The target was probable U6 snRNA-associated Sm-like protein LSm5.

Target sequence: MSEVENSNTVDLQSQLLPLELIEKCIGSRIWIAMKNDKEFVGTLLGFDAYVNIFLKDVTEYEYTPEGLKTVKLDNILLNGNHVCLLVPGGEGPKVKA

Starting antibody Fv, numbered sequentially along each chain: VH: QVQLQESGPGLVKPSETLSLTCTVSGFSITDYDWHWVRQAPGKGLEWLGVIRSNGSTYYNTPFTSRLTISVDTSKNQFSLKLSSVTAADTAVYYCARETIMVIDHWGQGTLVTVSS VL: EIVLTQSPDFQSVTPKEKVTITCRASQSVGLNLHWYQQKPDQSPKLLIKFASILESGIPSRFSGSGSGTDFTLTINSLEAEDAATYYCQQLLRLPVTFGQGTKLEIK

Computed backbone of the complex, before any changes:
């Protein structure tokens, strides 16, 4: 999503908008935590106003009683309704070696 | 399955307003961003503008004084009005859906001829 | 505004040959560069999104590459049905812009 809002809202826009911060991460790695105890690290290709997120070269992390499981995925669309946390440049949860 | 269908008069007189409607089926219009693009006969694609899911609009610079894009959520439709048309506005007009920074669906297009 | 310049404007090619079309952006679009196919009297059809991701239902002979300002669409082993005009397009920055188009014909 590109930034297209009018500058007439200068007082409310003097702070960096949350979507504006995410937009600056397009093309970069991002770490995303979801409400269902799954986390994803991938290259951010795009997002919309509802924070639906399209990623490529994705690693999925799932917390289980046996430990943290990882799965490699090509591309994934994440539903914005289930996004809890976005970490620009994040590498994901640490995996104990 | 997403389907987009343009509708409106195929002939418009010079100086009048070109009015088109895009009917969307398969998805709620409030969940996506919606574009209008046109193509003069034998020419390339020209972007006209977008209406965002939040209702905000952006129009390509040559059209800012003549173009209005609007949405009717009750009918799941969005519309184009281009005022003060001339023969240069003769083109095939397409409505299109944007999903997460890519235009992924196009209508069939409708030819609008501006002639007396 | 980001200008997209395609090369070549026109190409006549023999079936089963490899075809390469380039798109150059006047400023970086990152990975936001998409390719469309348009056959006569039809609407554009998305082929490649985000420079290199093949849209569902598109034959694997189509591929894309590039980032930043220089992008390539490749058709390996051209087929007769691939005769069409191809457009690149960016949507990173408004206004949305298209390349001028590349027309492919089959000899």
């Amino acid at each position: 999503m590109s930034e297209v809002e009018n500058s007439n809202t200068v007082d409310l826009q003097s702070q960096l908008l949350p979507l504006e911060l995410i937009e600056k991460c397009i093309g970069s790695r991002i770490w995303i935590a979801m409400k269902n105890d799954k986390e994803f690290v991938g290259t951010l290709l795009g997002f919309d106003a509802y924070v639906n997120i399209f990623l490529k070269d994705v690693t999925e992390y799932e917390y289980t009683p046996e430990g943290l499981k990882t799965v490699k995925l090509d591309n994934i669309l994440l539903n914005g309704n289930h996004v809890c946390l976005l970490v620009p440049g994040g590498e994901g949860p640490k995996v104990k070696a | 399955q997403v389907q987009l269908q343009e509708s409106g008069p195929g002939l418009v007189k010079p100086s009048e307003t070109l009015s088109l409607t895009c009917t969307v089926s398969g998805f709620s219009i409030t969940d996506y961003d919606w574009h209008w693009v046109r193509q003069a006969p034998g020419k390339g694609l020209e972007w006209l503008g977008v209406i965002r899911s939040n209702g905000s609009t952006y129009y390509n610079t040559p059209f800012t004084s003549r173009l209005t894009i609007s949405v009717d959520t009750s009918k799941n439709q969005f519309s184009l009005k281009l005022s003060s048309v001339t023969a240069a506005d003769t083109a095939v007009y397409y409505c299109a859906r944007e999903t997460i920074m890519v235009i992924d669906h196009w209508g069939q297009g409708t030819l609008v001829t501006v002639s007396s | 505004e980001i200008v997209l310049t395609q090369s070549p404007d026109f190409q006549s090619v023999t079936p089963k040959e490899k075809v390469t079309i380039t798109c150059r952006a006047s400023q970086s679009v990152g990975l936001n560069l998409h390719w469309y196919q348009q056959k006569p009297d039809q609407s554009p059809k998305l082929l490649i999104k985000f420079a290199s991701i093949l849209e569902s239902g598109i034959p694997s002979r189509f591929s894309g590459s590039g980032s930043g300002t220089d992008f390539t669409l490749t058709i390996n082993s051209l087929e007769a049905e691939d005769a069409a005009t191809y457009y690149c397009q960016q949507l990173l920055r408004l206004p949305v812009t298209f390349g001028q188009g590349t027309k492919l014909e089959i000899k």

All structures and effects on binding were computational predictions, and none was measured.

## Heavy-chain R52T

Applying heavy-chain R52T was predicted to lower binding relative to the starting design, which was retained. The arginine, in CDR-H2, had no stable contact with the target, yet the threonine variant could not be placed reliably. The contacts did not explain the loss.

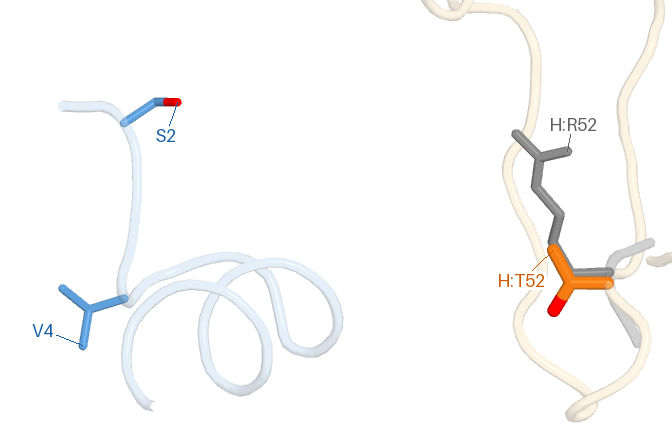
Heavy-chain R52T near target S2 and V4, with the old side chain gray, the new one orange and target residues blue. Dashes in these pictures mark polar contacts in a single prediction; the text follows the consensus of the predictions, so the two can differ.

## Light-chain G30V

The light-chain G30V variant was predicted to perform far better than the starting design and became the best design so far. The CDR-L1 glycine had made no lasting contact, whereas valine grazed target I26 and G27, and the antibody shifted on the target. A small hydrophobic group plausibly suited I26, although so light a touch suggested that repositioning or a stiffer loop also contributed.

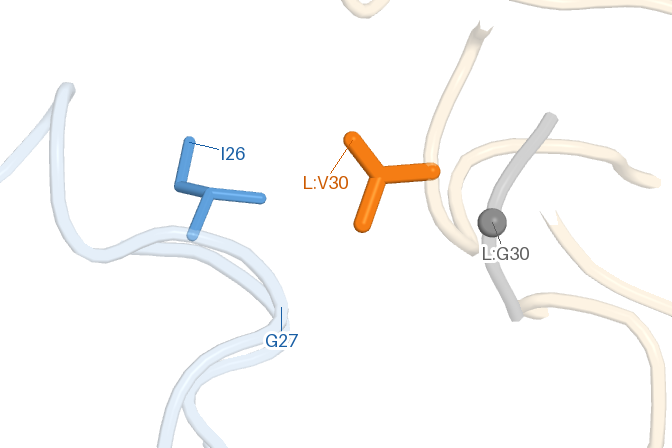
Light-chain G30V beside target I26 and G27.

## Light-chain K49L

The light-chain K49L variant probably bound about as strongly as the best design so far, according to the prediction, and was not kept. Both side chains at this framework position lay against target F54, suggesting that leucine and the hydrocarbon stem of lysine served the ring equally well.

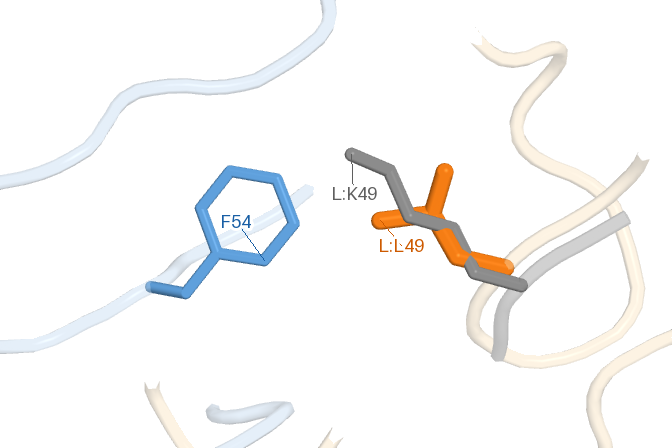
Light-chain K49L beside target F54.

## Heavy-chain I100F

Swapping in heavy-chain I100F left a much weaker predicted binder. The CDR-H3 isoleucine had rested against target G46, F47, N52 and L77. Phenylalanine kept the last two and reached target D48, but lost G46 and F47. Heavy-chain M101 picked up target F47, while light-chain R93 lost its salt bridge to target E23. The ring was probably too bulky to sit as isoleucine had.

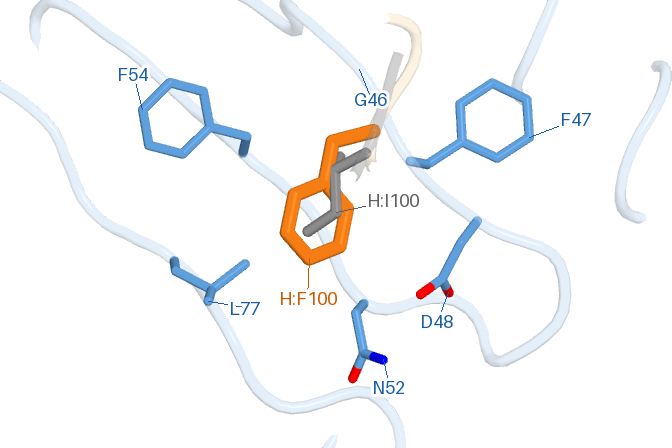
Heavy-chain I100F among target G46, F47, D48, N52 and L77.

## Light-chain V30I+L92R

With light-chain V30I+L92R, predicted affinity fell below that of the best design so far. Isoleucine met target I26 more fully than valine had, while the CDR-L3 arginine exchanged leucine's contact with I26 for a salt bridge to target E23. The charge pair may not have repaid the lost hydrophobic packing, but neither change was tested alone.

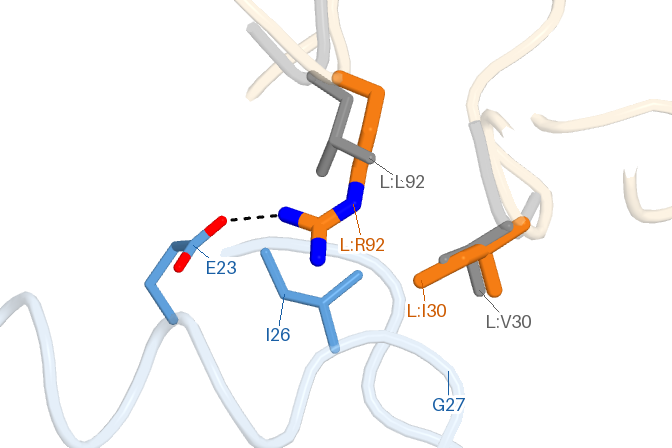
Light-chain V30I+L92R near target E23, I26 and G27.

## Light-chain F50Y+S52Y

Light-chain F50Y+S52Y made for a far worse predicted binder. In CDR-L2, F50 had lain against target L45 and F54, while S52 had no consistent partner. The candidate had no dependable placement. A hydroxyl on that hydrophobic patch, or crowding from the second tyrosine, could have been responsible.

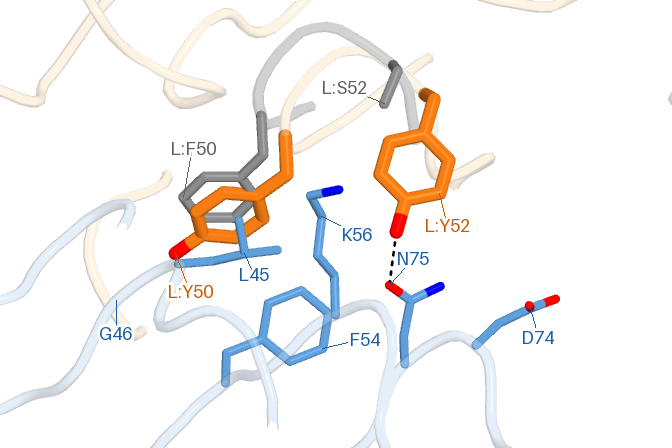
Light-chain F50Y+S52Y near target L45, F54, K56 and N75.

## Heavy-chain Y59R + light-chain I53E

When heavy-chain Y59R + light-chain I53E was applied, predicted binding dropped sharply, and the arrangement of the complex became uncertain. Heavy-chain Y59 had made no stable contact, but light-chain I53 had leaned on target F54. A carboxylate would be a poor partner for that ring, although the arginine may also have contributed.

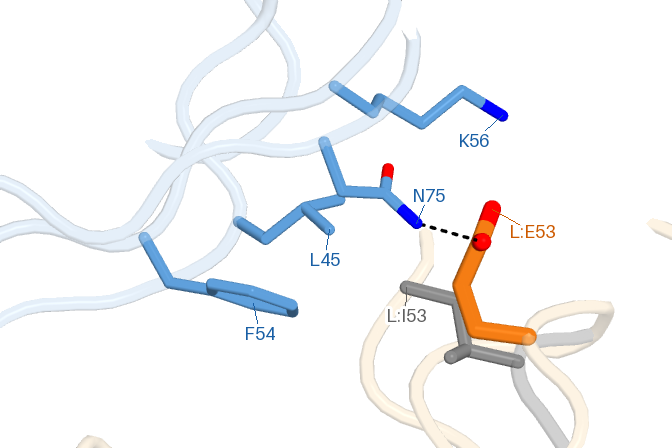
Light-chain I53E near target L45, F54, K56 and N75.

## Heavy-chain S53T + light-chain F50L

The heavy-chain S53T + light-chain F50L variant was predicted to perform far worse than the best design so far and could not be positioned with confidence. Heavy-chain S53 had only brushed target Y50, whereas light-chain F50 had covered target L45 and F54. Loss of the broad aromatic face was a plausible cause, inseparable here from threonine's added methyl group.

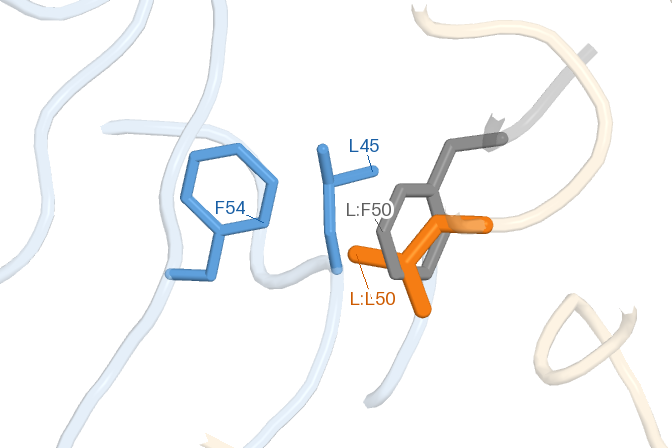
Light-chain F50L beside target L45 and F54.

## Heavy-chain I100H + light-chain I53S

The heavy-chain I100H + light-chain I53S variant was expected to bind much less strongly, and no reliable complex emerged. Polar residues replaced both the heavy-chain isoleucine against target G46, F47, N52 and L77 and the light-chain isoleucine against target F54. Either change could have cost important nonpolar packing.

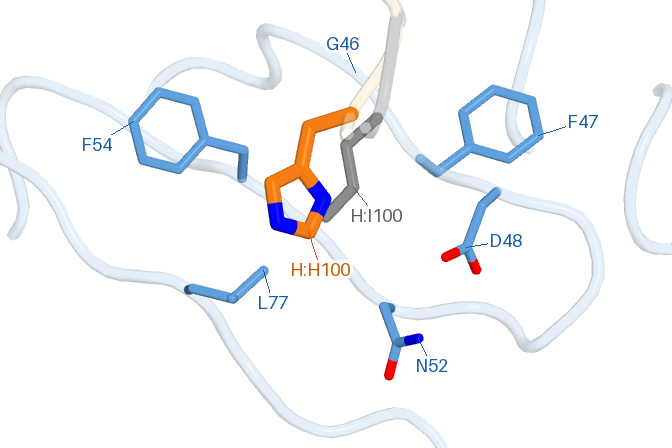
Heavy-chain I100H, laid onto the earlier design's pose, among target G46, F47, N52 and L77.

## Heavy-chain D33N + light-chain S52D

Swapping in heavy-chain D33N + light-chain S52D gave a stronger predicted binder, and both changes were carried forward with light-chain G30V. The new light-chain aspartate formed a salt bridge with target K56, where serine had lacked a steady partner. Heavy-chain position 33 made no persistent contact in either form. The charge pair offered the simplest explanation, but the antibody also shifted, and removing the heavy-chain charge may have helped.

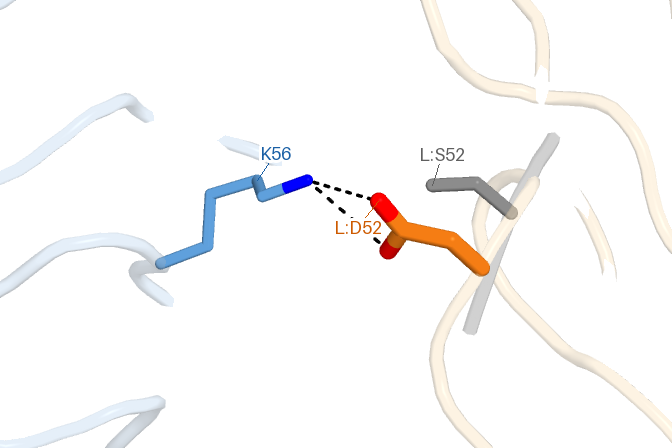
Light-chain S52D beside target K56.

## Heavy-chain I100G + light-chain E55D

With heavy-chain I100G + light-chain E55D, computed affinity was lowered relative to the best design so far. Isoleucine's packing against target G46, F47, D48, N52 and L77 gave way to a backbone hydrogen bond from glycine to D48. Neither acid at light-chain position 55 engaged the target steadily.

The antibody moved, bringing heavy-chain T99, M101 and V102 against target N52, F47 and F54, respectively, and parting light-chain I53 from target F54. These new contacts apparently did not make up for the lost packing.

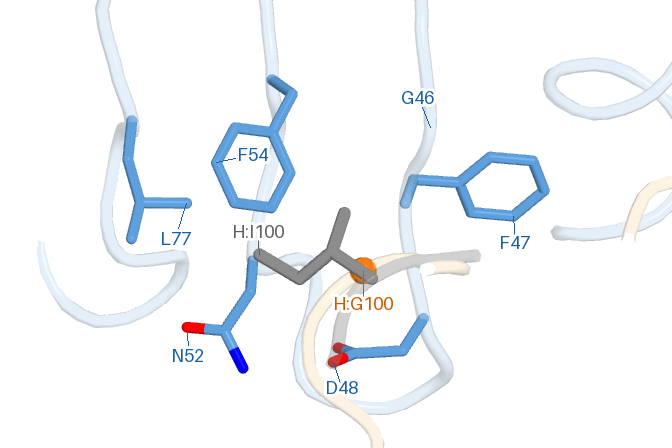
Heavy-chain I100G among target G46, F47, D48, N52 and L77.

## Light-chain L54S

Light-chain L54S made for an essentially unchanged binder in the prediction and was not retained. Neither residue at this CDR-L2 position held a contact with the target, consistent with its tolerance of a small polar side chain.

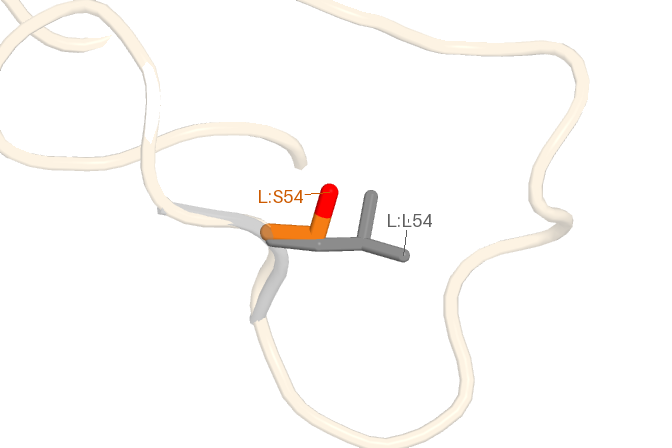
Light-chain L54S, with no target residue close enough to be drawn.

## Heavy-chain I100P + light-chain R93Q

Applying heavy-chain I100P + light-chain R93Q was predicted to reduce binding greatly and left the antibody's placement unresolved. Heavy-chain I100 had occupied the patch around target F47 and L77, while light-chain R93 at this stage lay against target N6. Proline may have distorted CDR-H3 as well as removing packing, though its effect was not isolated.

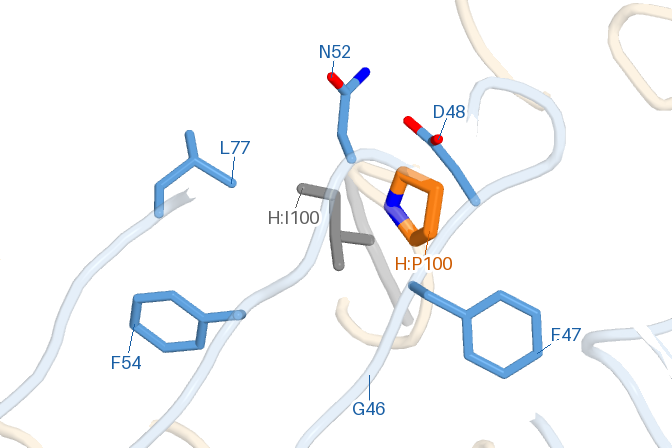
Heavy-chain I100P, laid onto the earlier design's pose, among target G46, F47, D48, N52 and L77.

## Heavy-chain Y58F

The heavy-chain Y58F variant was predicted to perform on par with the best design so far, and tyrosine was kept. Removing the hydroxyl ended a glancing contact between CDR-H2 and target E5, which apparently contributed little.

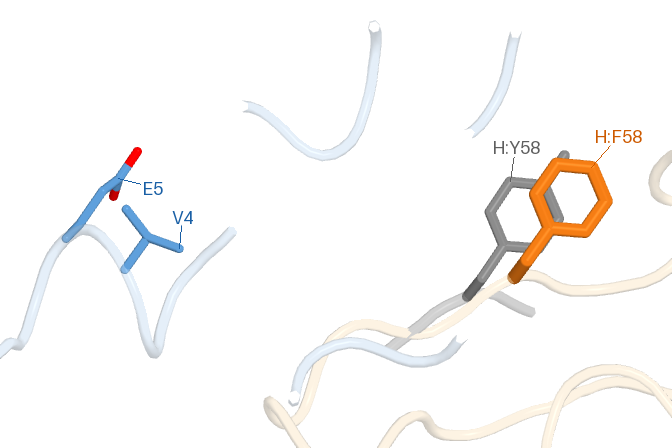
Heavy-chain Y58F near target V4 and E5.

## Heavy-chain S53D + light-chain R93K

The heavy-chain S53D + light-chain R93K variant probably bound less strongly, as modelled. Aspartate lay against target Y50, as serine by now did, while lysine lost arginine's contact with target N6. That loss, or an added negative charge near target D48, might have accounted for the decline.

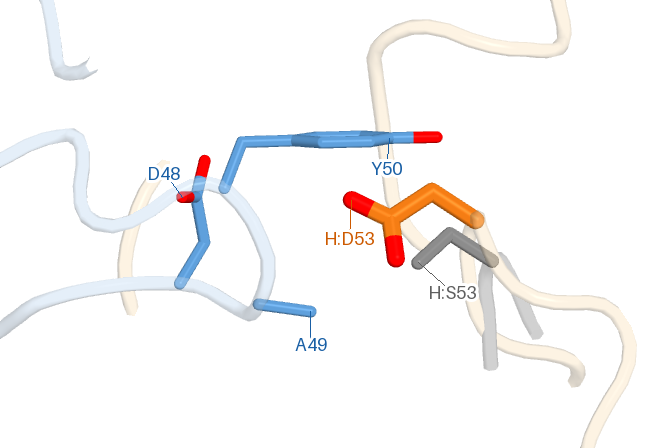
Heavy-chain S53D near target D48, A49 and Y50.

## Heavy-chain D31K+T99A

Swapping in heavy-chain D31K+T99A left a stronger predicted binder, which became the best design so far. CDR-H1 position 31 only skimmed target Y50 before and after, and CDR-H3 position 99 had no stable contact in either form. Nearby, heavy-chain M101 gained packing against target F47. A subtle loop adjustment or a more favorable charge near target D48 may have helped, but neither change could be credited alone.

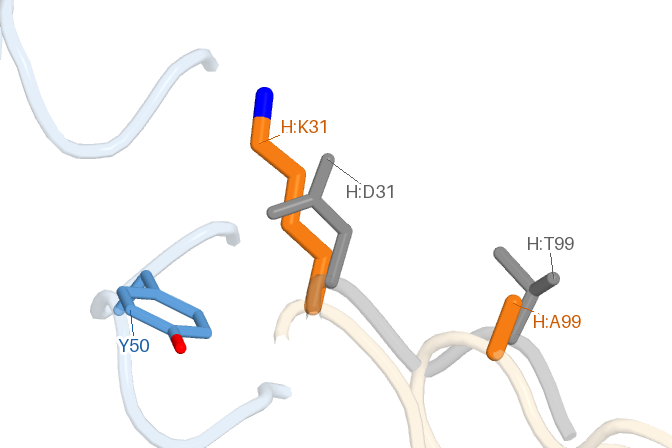
Heavy-chain D31K+T99A with target Y50.

## Light-chain F50V

With light-chain F50V, predicted affinity fell far below that of the best design so far, and no trustworthy placement was obtained. This single change isolated the phenylalanine that had spanned target L45 and F54. Valine was hydrophobic but presumably too small to replace the ring, in keeping with the earlier candidate carrying leucine there.

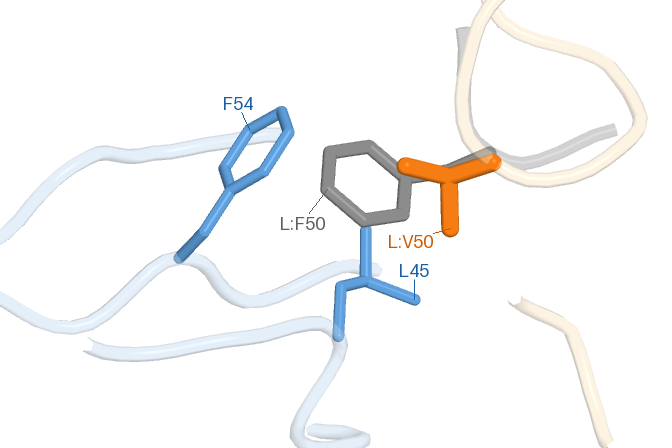
Light-chain F50V beside target L45 and F54.

## The preferred design and its interface

The best design overall combined light-chain G30V+S52D with heavy-chain D31K+D33N+T99A. Its interface was modelled with confidence, and its predicted binding was far better than that of the starting design.

Final sequence: VH: QVQLQESGPGLVKPSETLSLTCTVSGFSITKYNWHWVRQAPGKGLEWLGVIRSNGSTYYNTPFTSRLTISVDTSKNQFSLKLSSVTAADTAVYYCAREAIMVIDHWGQGTLVTVSS VL: EIVLTQSPDFQSVTPKEKVTITCRASQSVVLNLHWYQQKPDQSPKLLIKFADILESGIPSRFSGSGSGTDFTLTINSLEAEDAATYYCQQLLRLPVTFGQGTKLEIK

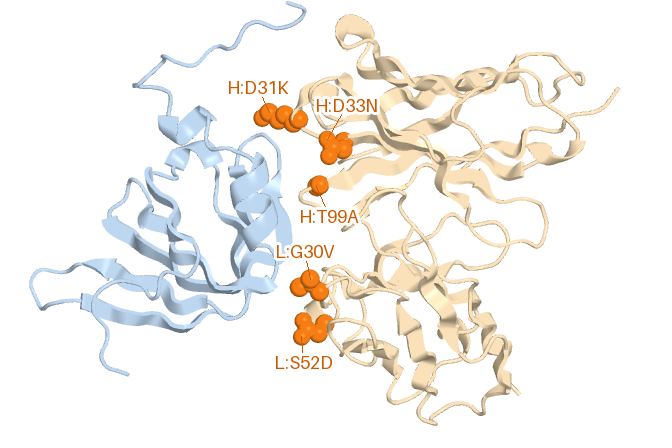
The whole final complex, with the target pale blue, the binder pale orange and side chains that differ from the start as orange spheres.

The predictions favored a hydrophobic core built from CDR-H3 and CDR-L2. Heavy-chain I100 supplied a branched aliphatic side chain to target G46, F47, D48, N52 and L77, with heavy-chain M101 against target I26, G46 and F47. Light-chain F50 laid an aromatic ring across target L45 and F54, supported by light-chain L31, K49 and I53. Light-chain V30 and L92 gave target I26 aliphatic partners.

Around this core, the favored design paired light-chain D52 with target K56 and light-chain R93 with target E23. Target Y50 met the small, neutral heavy-chain S53 and formed a hydrogen bond with the backbone of heavy-chain T30.

Above all, the predictions argued against replacing heavy-chain I100 or light-chain F50, since every candidate that did so fared worse. They also favored keeping heavy-chain R52, despite its lack of a steady contact. Less certainly, because the changes came in pairs, they disfavored polar residues at light-chain position 53, charges at light-chain position 92 or heavy-chain position 53, and the loss of light-chain R93.